# Editing a minibinder against an ABM domain-containing protein from Actinomycetes

Target sequence: MIIVAGHLLVDRHARAGYLDGCRAVVEQARAAEGCLDFAISPDLLDDGRINVYERWRDADSLHAFRGSGPSDEQSGEIASADVREFDTDAGRPAGG

Starting binder: SEERERRRRALWEGMQEVSERRERRRRAFEASGDRSPEAIEEYEAADREDRKLLGKLVWHYLFGQ

Predicted structure:
């Protein structure tokens, strides 16, 4: 199982536009074979922060999605990025 | 494939290099003490170009080729 998680920082006045530009890739990813979860979300406290979370069944599924490529490139400015890939087991339900 | 993995590694390394270059430029600008309109514009223009580049690298790293 692959988890892709982290955040992007953008200018706070550009965040809404950046998120709108991500709609197509979120839709495509959630429909992709082997995508278990895919989210790009505004941060609750930092108005220039975008949180990224993906969960993929295996590396082959993730590579197939990236190889097929989202059709549209977004050229929005990014001030920083800290997004990492983790090879994990399936995990267990939290609290239980 | 090996070619795809090499490209991803290059994208990741490029993201780190751009991020480090931006930090070095910020520190140099702060240390210079020069706050003339010309110095500010030069700093901001160079930083803007790196933010554009980082945006392209991040997009390809996360979502594409």
């Amino acid at each position: 199982m692959i988890i892709v998680a982290g955040h992007l920082l953008v200018d706070r006045h550009a965040r809404a536009g950046y998120l709108d530009g991500c709609r197509a890739v979120v839709e495509q990813a959630r429909a992709a074979e082997g995508c278990l979860d895919f989210a790009i979300s505004p941060d609750l406290l930092d108005d220039g922060r975008i949180n990224v979370y993906e969960r993929w069944r295996d590396a082959d599924s993730l590579h197939a999605f990236r190889g097929s490529g989202p059709s549209d490139e977004q050229s929005g400015e990014i001030a920083s990025a800290d997004v990492r890939e983790f090879d994990t087991d399936a995990g267990r339900p939290a609290g239980g | 494939s090996e070619e795809r993995e090499r490209r991803r590694r290059a994208l990741w390394e490029g993201m780190q290099e751009v991020s480090e270059r931006r930090e070095r430029r910020r520190r140099a600008f702060e240390a210079s003490g020069d706050r003339s309109p010309e110095a500010i514009e030069e700093y901001e223009a160079a930083d803007r170009e790196d933010r554009k580049l980082l945006g392209k690298l991040v997009w390809h790293y996360l979502f594409g080729q």

Every structure here is a computed model, and every effect on binding is predicted from those models rather than measured.

## The second helix and the target's long loop

We begin with W59F, in the binder's second helix, and it is predicted to be damaging. Trp59 rests against target Val25 and Gln74 and hydrogen-bonds to the backbone of Asp72. Phenylalanine keeps only Gln74, probably because its ring is smaller and has no NH to donate. The starting design remains our incumbent, the best so far and the basis for the next edit.

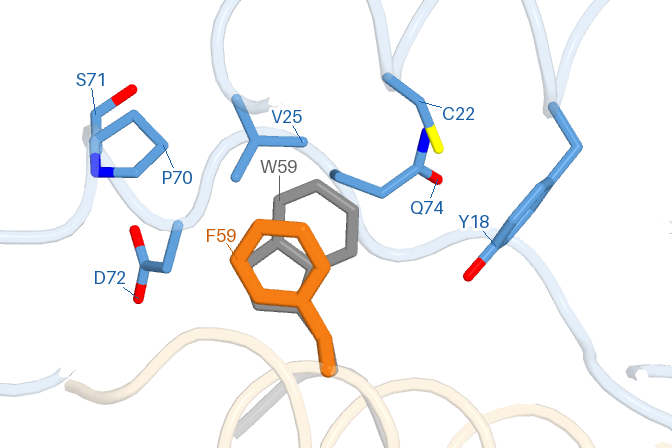
Binder edit W59F near target Val25, Asp72 and Gln74, with the old side chain gray, the new one orange and target residues blue. These views use one predicted model apiece and draw its polar contacts as dashes; the description keeps to bonds found in a majority of the models.

One turn back along the helix, G55H is predicted to be beneficial. Glycine only grazes the target, whereas histidine lies along the target loop from Gln74 to Ile78 and hydrogen-bonds to Tyr18 and the Gln74 backbone. It seems to fill an empty space while satisfying polar groups around it. This design becomes the incumbent.

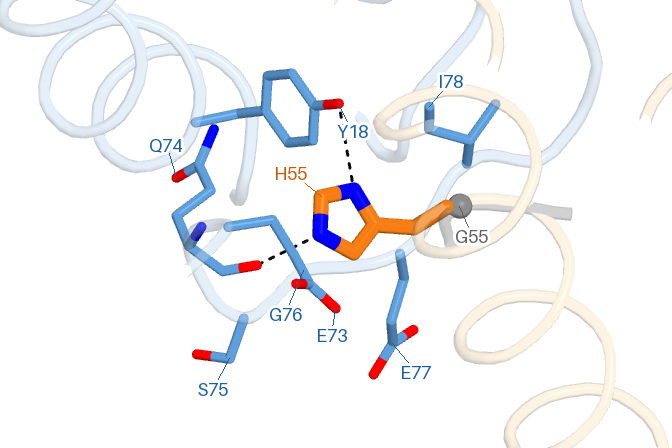
G55H beside target Tyr18 and the loop from Glu73 to Ile78.

Next is R48K, earlier in that helix, and the prediction is neutral. Both side chains touch target Glu77. Lysine adds a salt bridge, but binder Arg4 loses a hydrogen bond to target His63, so the changes may cancel. We keep Arg48.

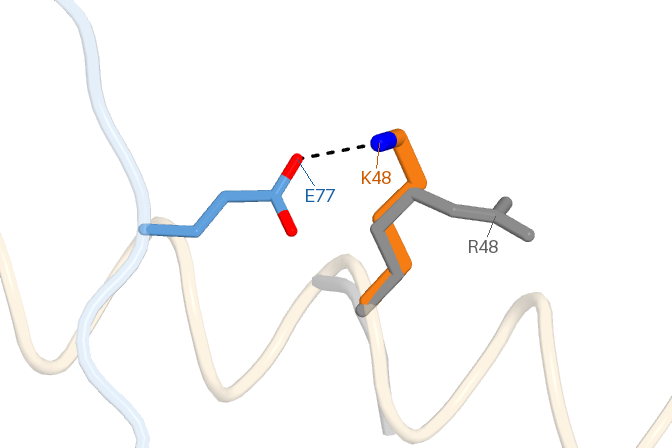
R48K next to target Glu77.

## Around target Arg66, Glu77 and the strands

At the binder's C-terminus, Q65H is predicted to be tolerated. Glutamine shares a backbone hydrogen bond with target Arg66 and touches Gly67; histidine leans on Ser71 instead. The tail apparently trades one resting place for another, and Gln65 stays.

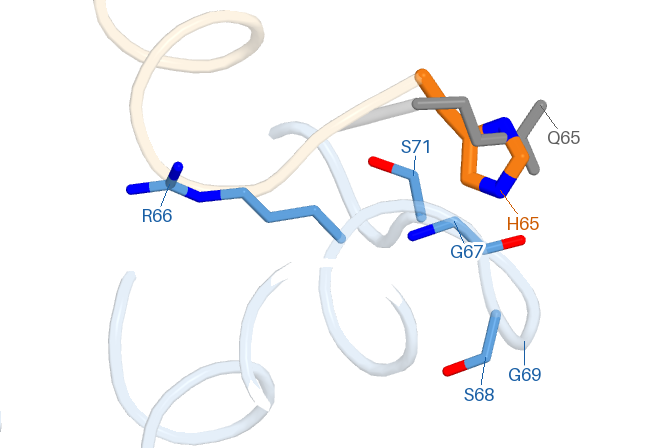
Q65H with target Arg66, Gly67 and Ser71.

Now go to the first helix, where R4Y brings a predicted gain. Arginine engages target His63 alone, while tyrosine contacts and hydrogen-bonds to both His63 and Arg66. An uncharged ring is plausibly a better neighbour for the target's arginine than another positive charge. Tyr4 joins the incumbent.

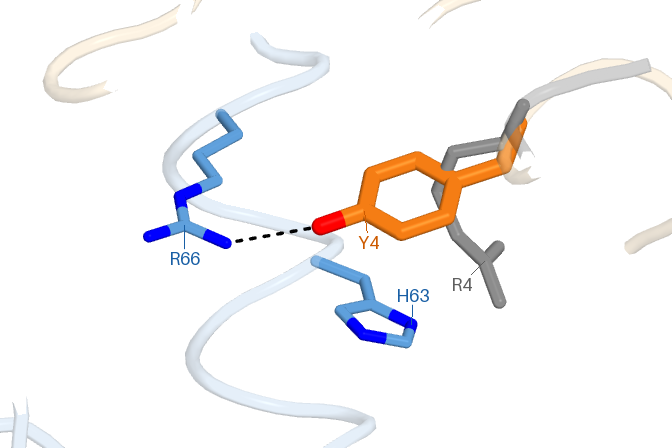
R4Y beside target His63 and Arg66.

Back on the second helix, K52Q is predicted to be neutral. Either residue lies against target Glu77 without a salt bridge, which suggests that this charge contributes little. We retain lysine.

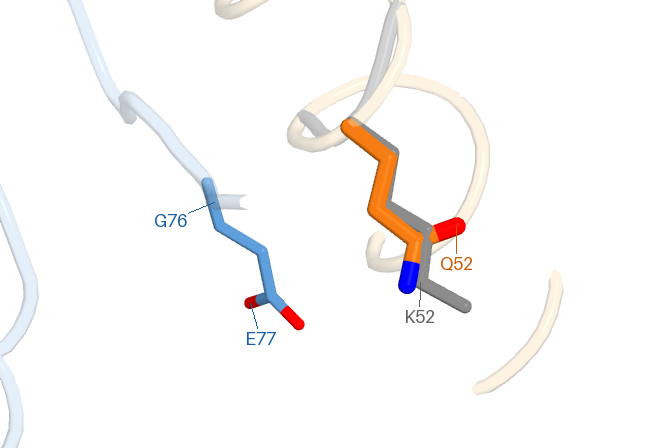
K52Q near target Gly76 and Glu77.

R8Q, in the first helix, gives no predicted change. Arg8 forms a salt bridge with target Glu85 but also sits close to the positive Arg66. Glutamine gives up attraction and repulsion together, perhaps an even exchange. The incumbent stands.

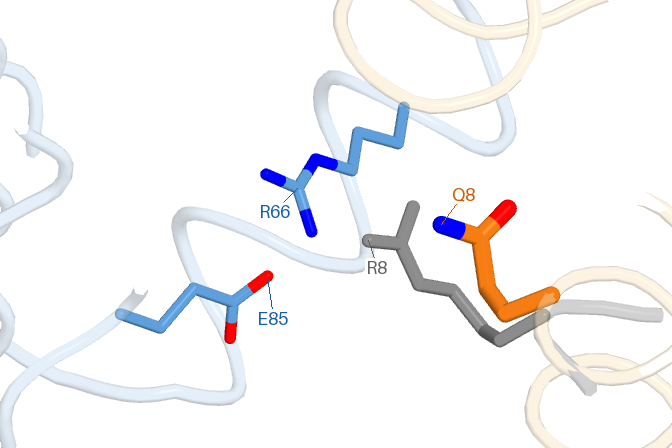
R8Q with target Arg66 and Glu85.

The combination R8Q+W12E+F63W is predicted to be advantageous. At the end of the second helix, Phe63 sits among target Val25, Phe38 and Ile40. Tryptophan keeps these neighbours, reaches Val52 and hydrogen-bonds to Glu54. Binder Tyr61 also gains a backbone hydrogen bond to target Arg66.

In the first helix, Gln8 again gives up its salt bridge, and position 12 has no stable target contact before or after. Trp63 is a tempting explanation, but no design isolates it, so the credit belongs to the set. All three edits go forward.

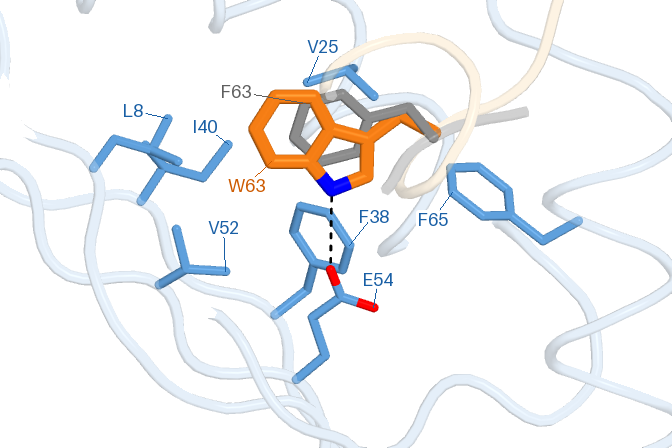
F63W among target Val25, Phe38, Ile40, Val52 and Glu54.

## The target from Glu77 to Val83

In the middle of the second helix, L54V is predicted to be tolerated. Valine touches target Ile78 just as leucine does, so a smaller hydrophobic group appears sufficient. Leu54 remains in the incumbent.

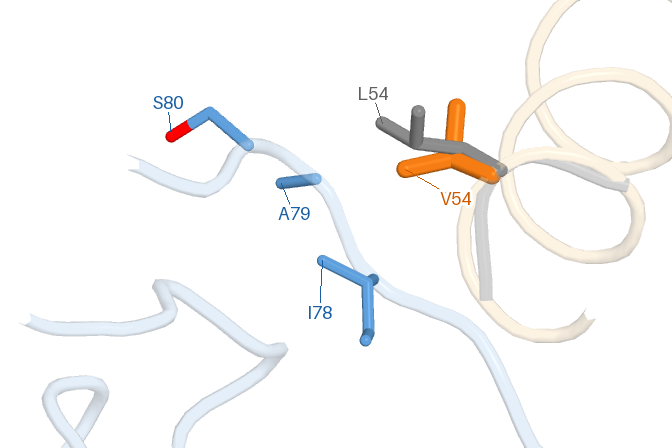
L54V near target Ile78, Ala79 and Ser80.

A turn earlier, R51I gives a predicted loss. Arg51 stretches along target Glu77, Ile78 and Ala79, pairing its charge with Glu77. Isoleucine preserves the backbone hydrogen bond to Ile78 but loses the salt bridge and Ala79, and binder Arg48 leaves Glu77. Either charge or reach could matter. We keep arginine.

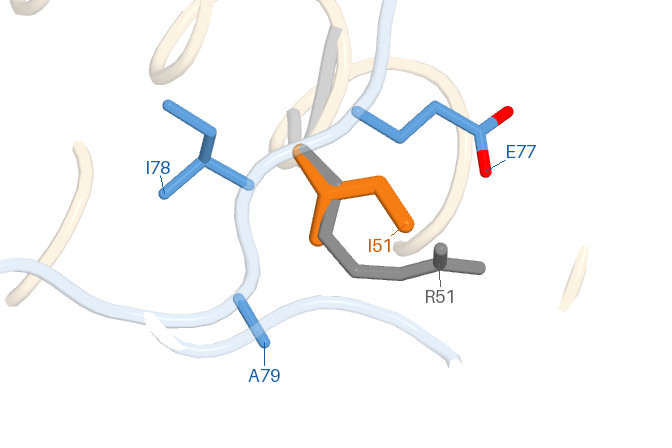
R51I alongside target Glu77, Ile78 and Ala79.

What about R51F? It is predicted to be strongly deleterious. The ring does reach target Ala79, yet the salt bridge is again missing, and binder Arg22 loses its hydrogen bond to the Ala79 backbone. Taken together, these two rejected designs suggest that hydrophobic contact cannot replace the charge at position 51.

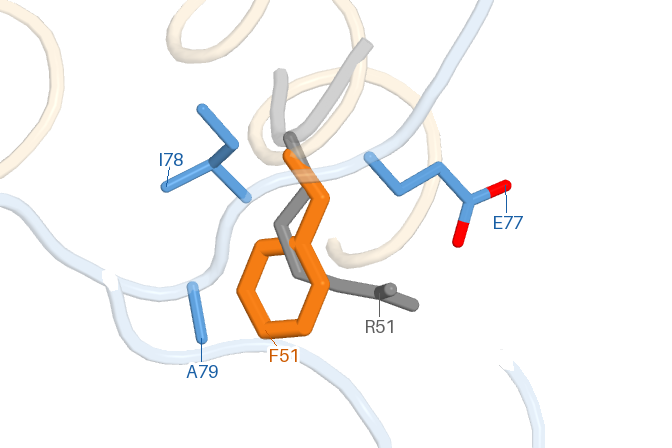
R51F alongside target Glu77, Ile78 and Ala79.

Near the end of that helix, L62V produces a large predicted loss. Like leucine, valine touches target Val83 and hydrogen-bonds through its backbone to Arg66. Neighbouring binder Tyr61 loses its own bond to Arg66, but the contacts hardly explain so large an effect. Valine's shorter, beta-branched shape may suit this helix end poorly, and we keep leucine.

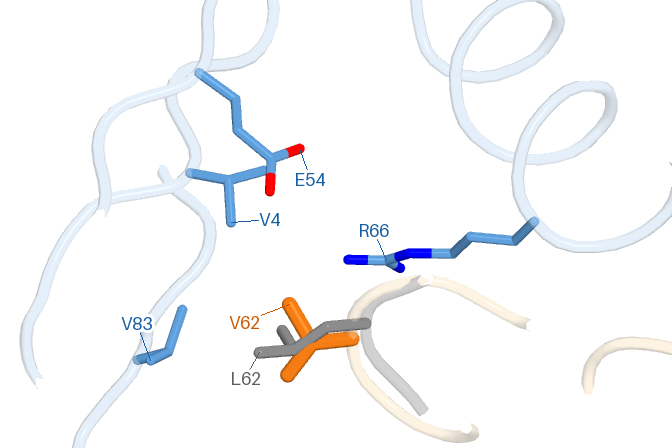
L62V with target Val4, Glu54, Arg66 and Val83.

The charge reversal R22E, in the first helix, is predicted to be damaging. Arginine donates a hydrogen bond to the backbone of target Ala79; glutamate cannot, and finds no lasting contact. The salt bridge between binder Arg51 and target Glu77 also disappears, possibly because the new acid competes for Arg51. Arg22 stays.

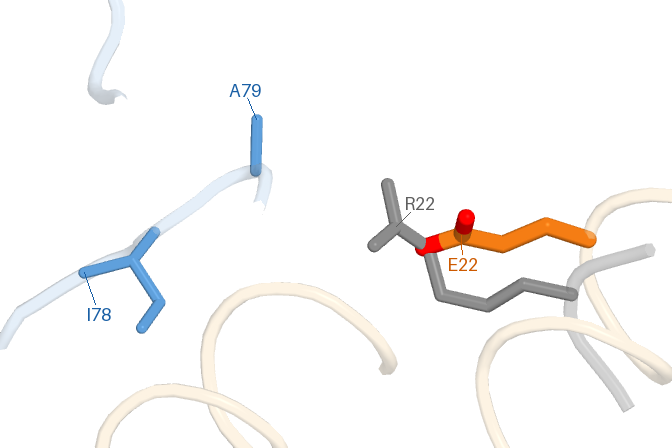
R22E near target Ile78 and Ala79.

Spanning both helices, R7Q+R51F+V58A is predicted to be severely damaging. In the incumbent, Arg7 only brushes target Arg66, Arg51 pairs with Glu77, and Val58 covers Ile78 and Ala81. The edited binder cannot be placed reliably, so we have no new contacts to read. R51F was very costly alone and may suffice as an explanation, leaving the other edits unjudged. None is kept.

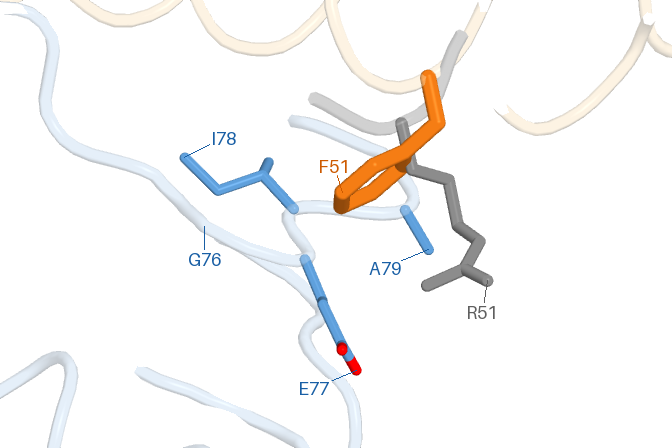
R51F, from the combined design, with target Gly76 through Ala79.

## The target loop from Ser68 to Ile78

We return to K52Q, now on the current incumbent, and it is predicted to be neutral. Glutamine again matches lysine's contact with target Glu77, supporting the idea that this charge is dispensable. The incumbent is unchanged.

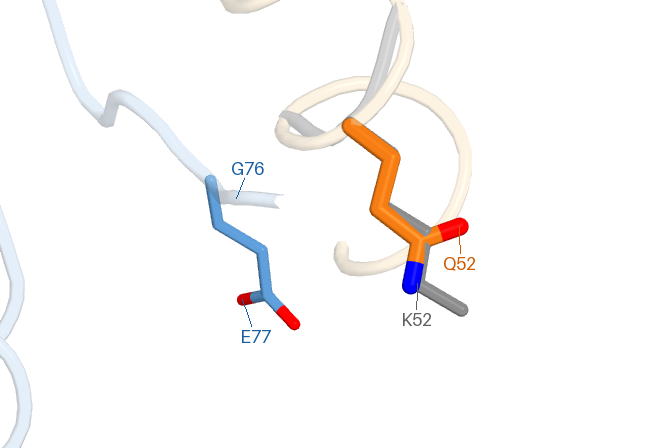
K52Q beside target Gly76 and Glu77.

With H55L, in the second helix, we see a large predicted loss. Leucine touches most of the same target residues, but it misses Ser75 and cannot hydrogen-bond to Tyr18 or the Gln74 backbone. Since histidine outperforms both glycine and leucine, the site seems to reward polar bonding as well as filled space. His55 stays.

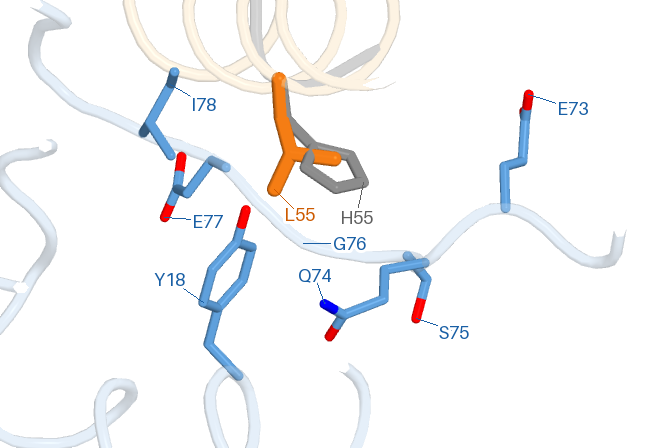
H55L beside target Tyr18 and the loop from Glu73 to Ile78.

Next door, K56Q is predicted to be tolerated. Lysine's salt bridge with target Glu73 becomes a simple contact. Ion pairs exposed to water often contribute little, which may be the case here. We retain Lys56.

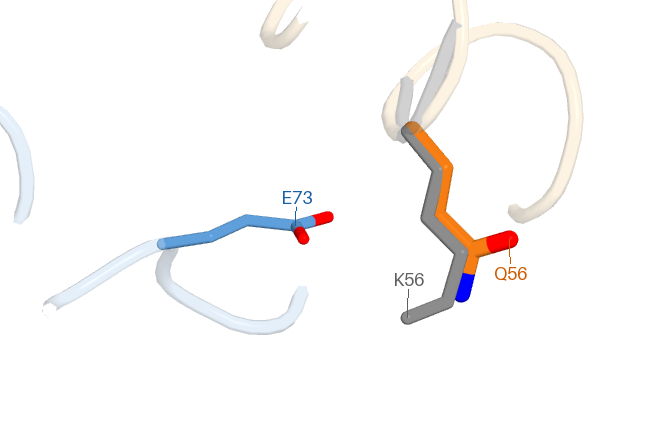
K56Q next to target Glu73.

Now take Y4F+L54D+Q65K, which is predicted to be strongly deleterious. Lacking the hydroxyl, binder Phe4 leaves target Arg66 and lies against target Leu62, His63 and Glu85. Asp54 puts a charge against target Ile78. At the tail, position 65 moves from target Ser68 and Gly69 to Val25 and Gln28. With so much shifting at once, we cannot assign the blame from this design, and we keep none of it.

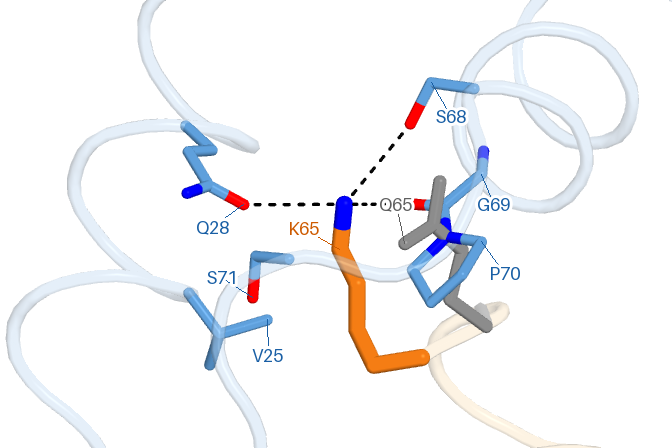
Q65K with target Val25, Gln28, Ser68 and Gly69.

On its own, L54D gives a predicted loss. Aspartate still touches target Ile78, but it presumably pays for shedding water beside a hydrophobic group, a cost that leucine and valine avoid. The loss is smaller than for the combination, suggesting that Y4F, Q65K or both added to the damage. We keep Leu54.

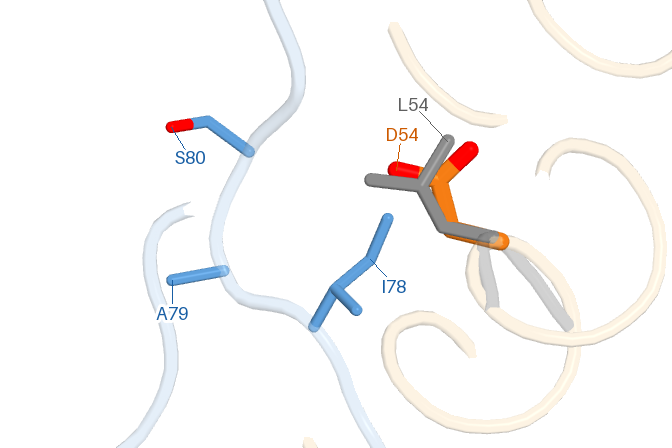
L54D near target Ile78, Ala79 and Ser80.

## The whole interface

Our best design carries R4Y+R8Q+W12E+G55H+F63W. It shows a large predicted gain over the start, and its interface is modelled with confidence.

Final binder: SEEYERRQRALEEGMQEVSERRERRRRAFEASGDRSPEAIEEYEAADREDRKLLHKLVWHYLWGQ

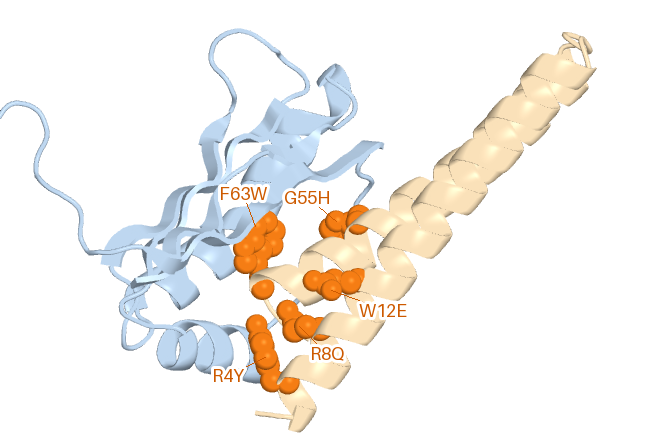
The final complex, with the target pale blue, the binder pale orange and side chains that differ from the start shown as orange spheres.

So what does this target want? The predictions favor an interface carried mainly by the binder's second helix, with rings that both fill space and offer hydrogen bonds. That means histidine at 55, between target Tyr18 and the loop, and tryptophan at 59, against target Val25. Tryptophan at 63 fits the hydrophobic patch by target Phe38 and reaches Glu54, though its support comes only from a combined design.

Along the same helix, the predictions favor arginine at 51 to pair with target Glu77, leucine or valine at 54 against Ile78, and leucine at 62 against Val83. From the first helix, they favor tyrosine at 4 beside target His63 and Arg66, and arginine at 22 for the Ala79 backbone. Binder positions 8, 48, 52, 56 and 65 accept the single polar replacements tried.

The edits to avoid, by these predictions, are hydrophobic replacements for Arg51 or His55, acids at 22 or 54, and smaller side chains at 59 or 62. Several of those keep nearly the same neighbours and still fare worse, so look at the charge, shape and hydrogen bonding of a side chain as well as what it touches.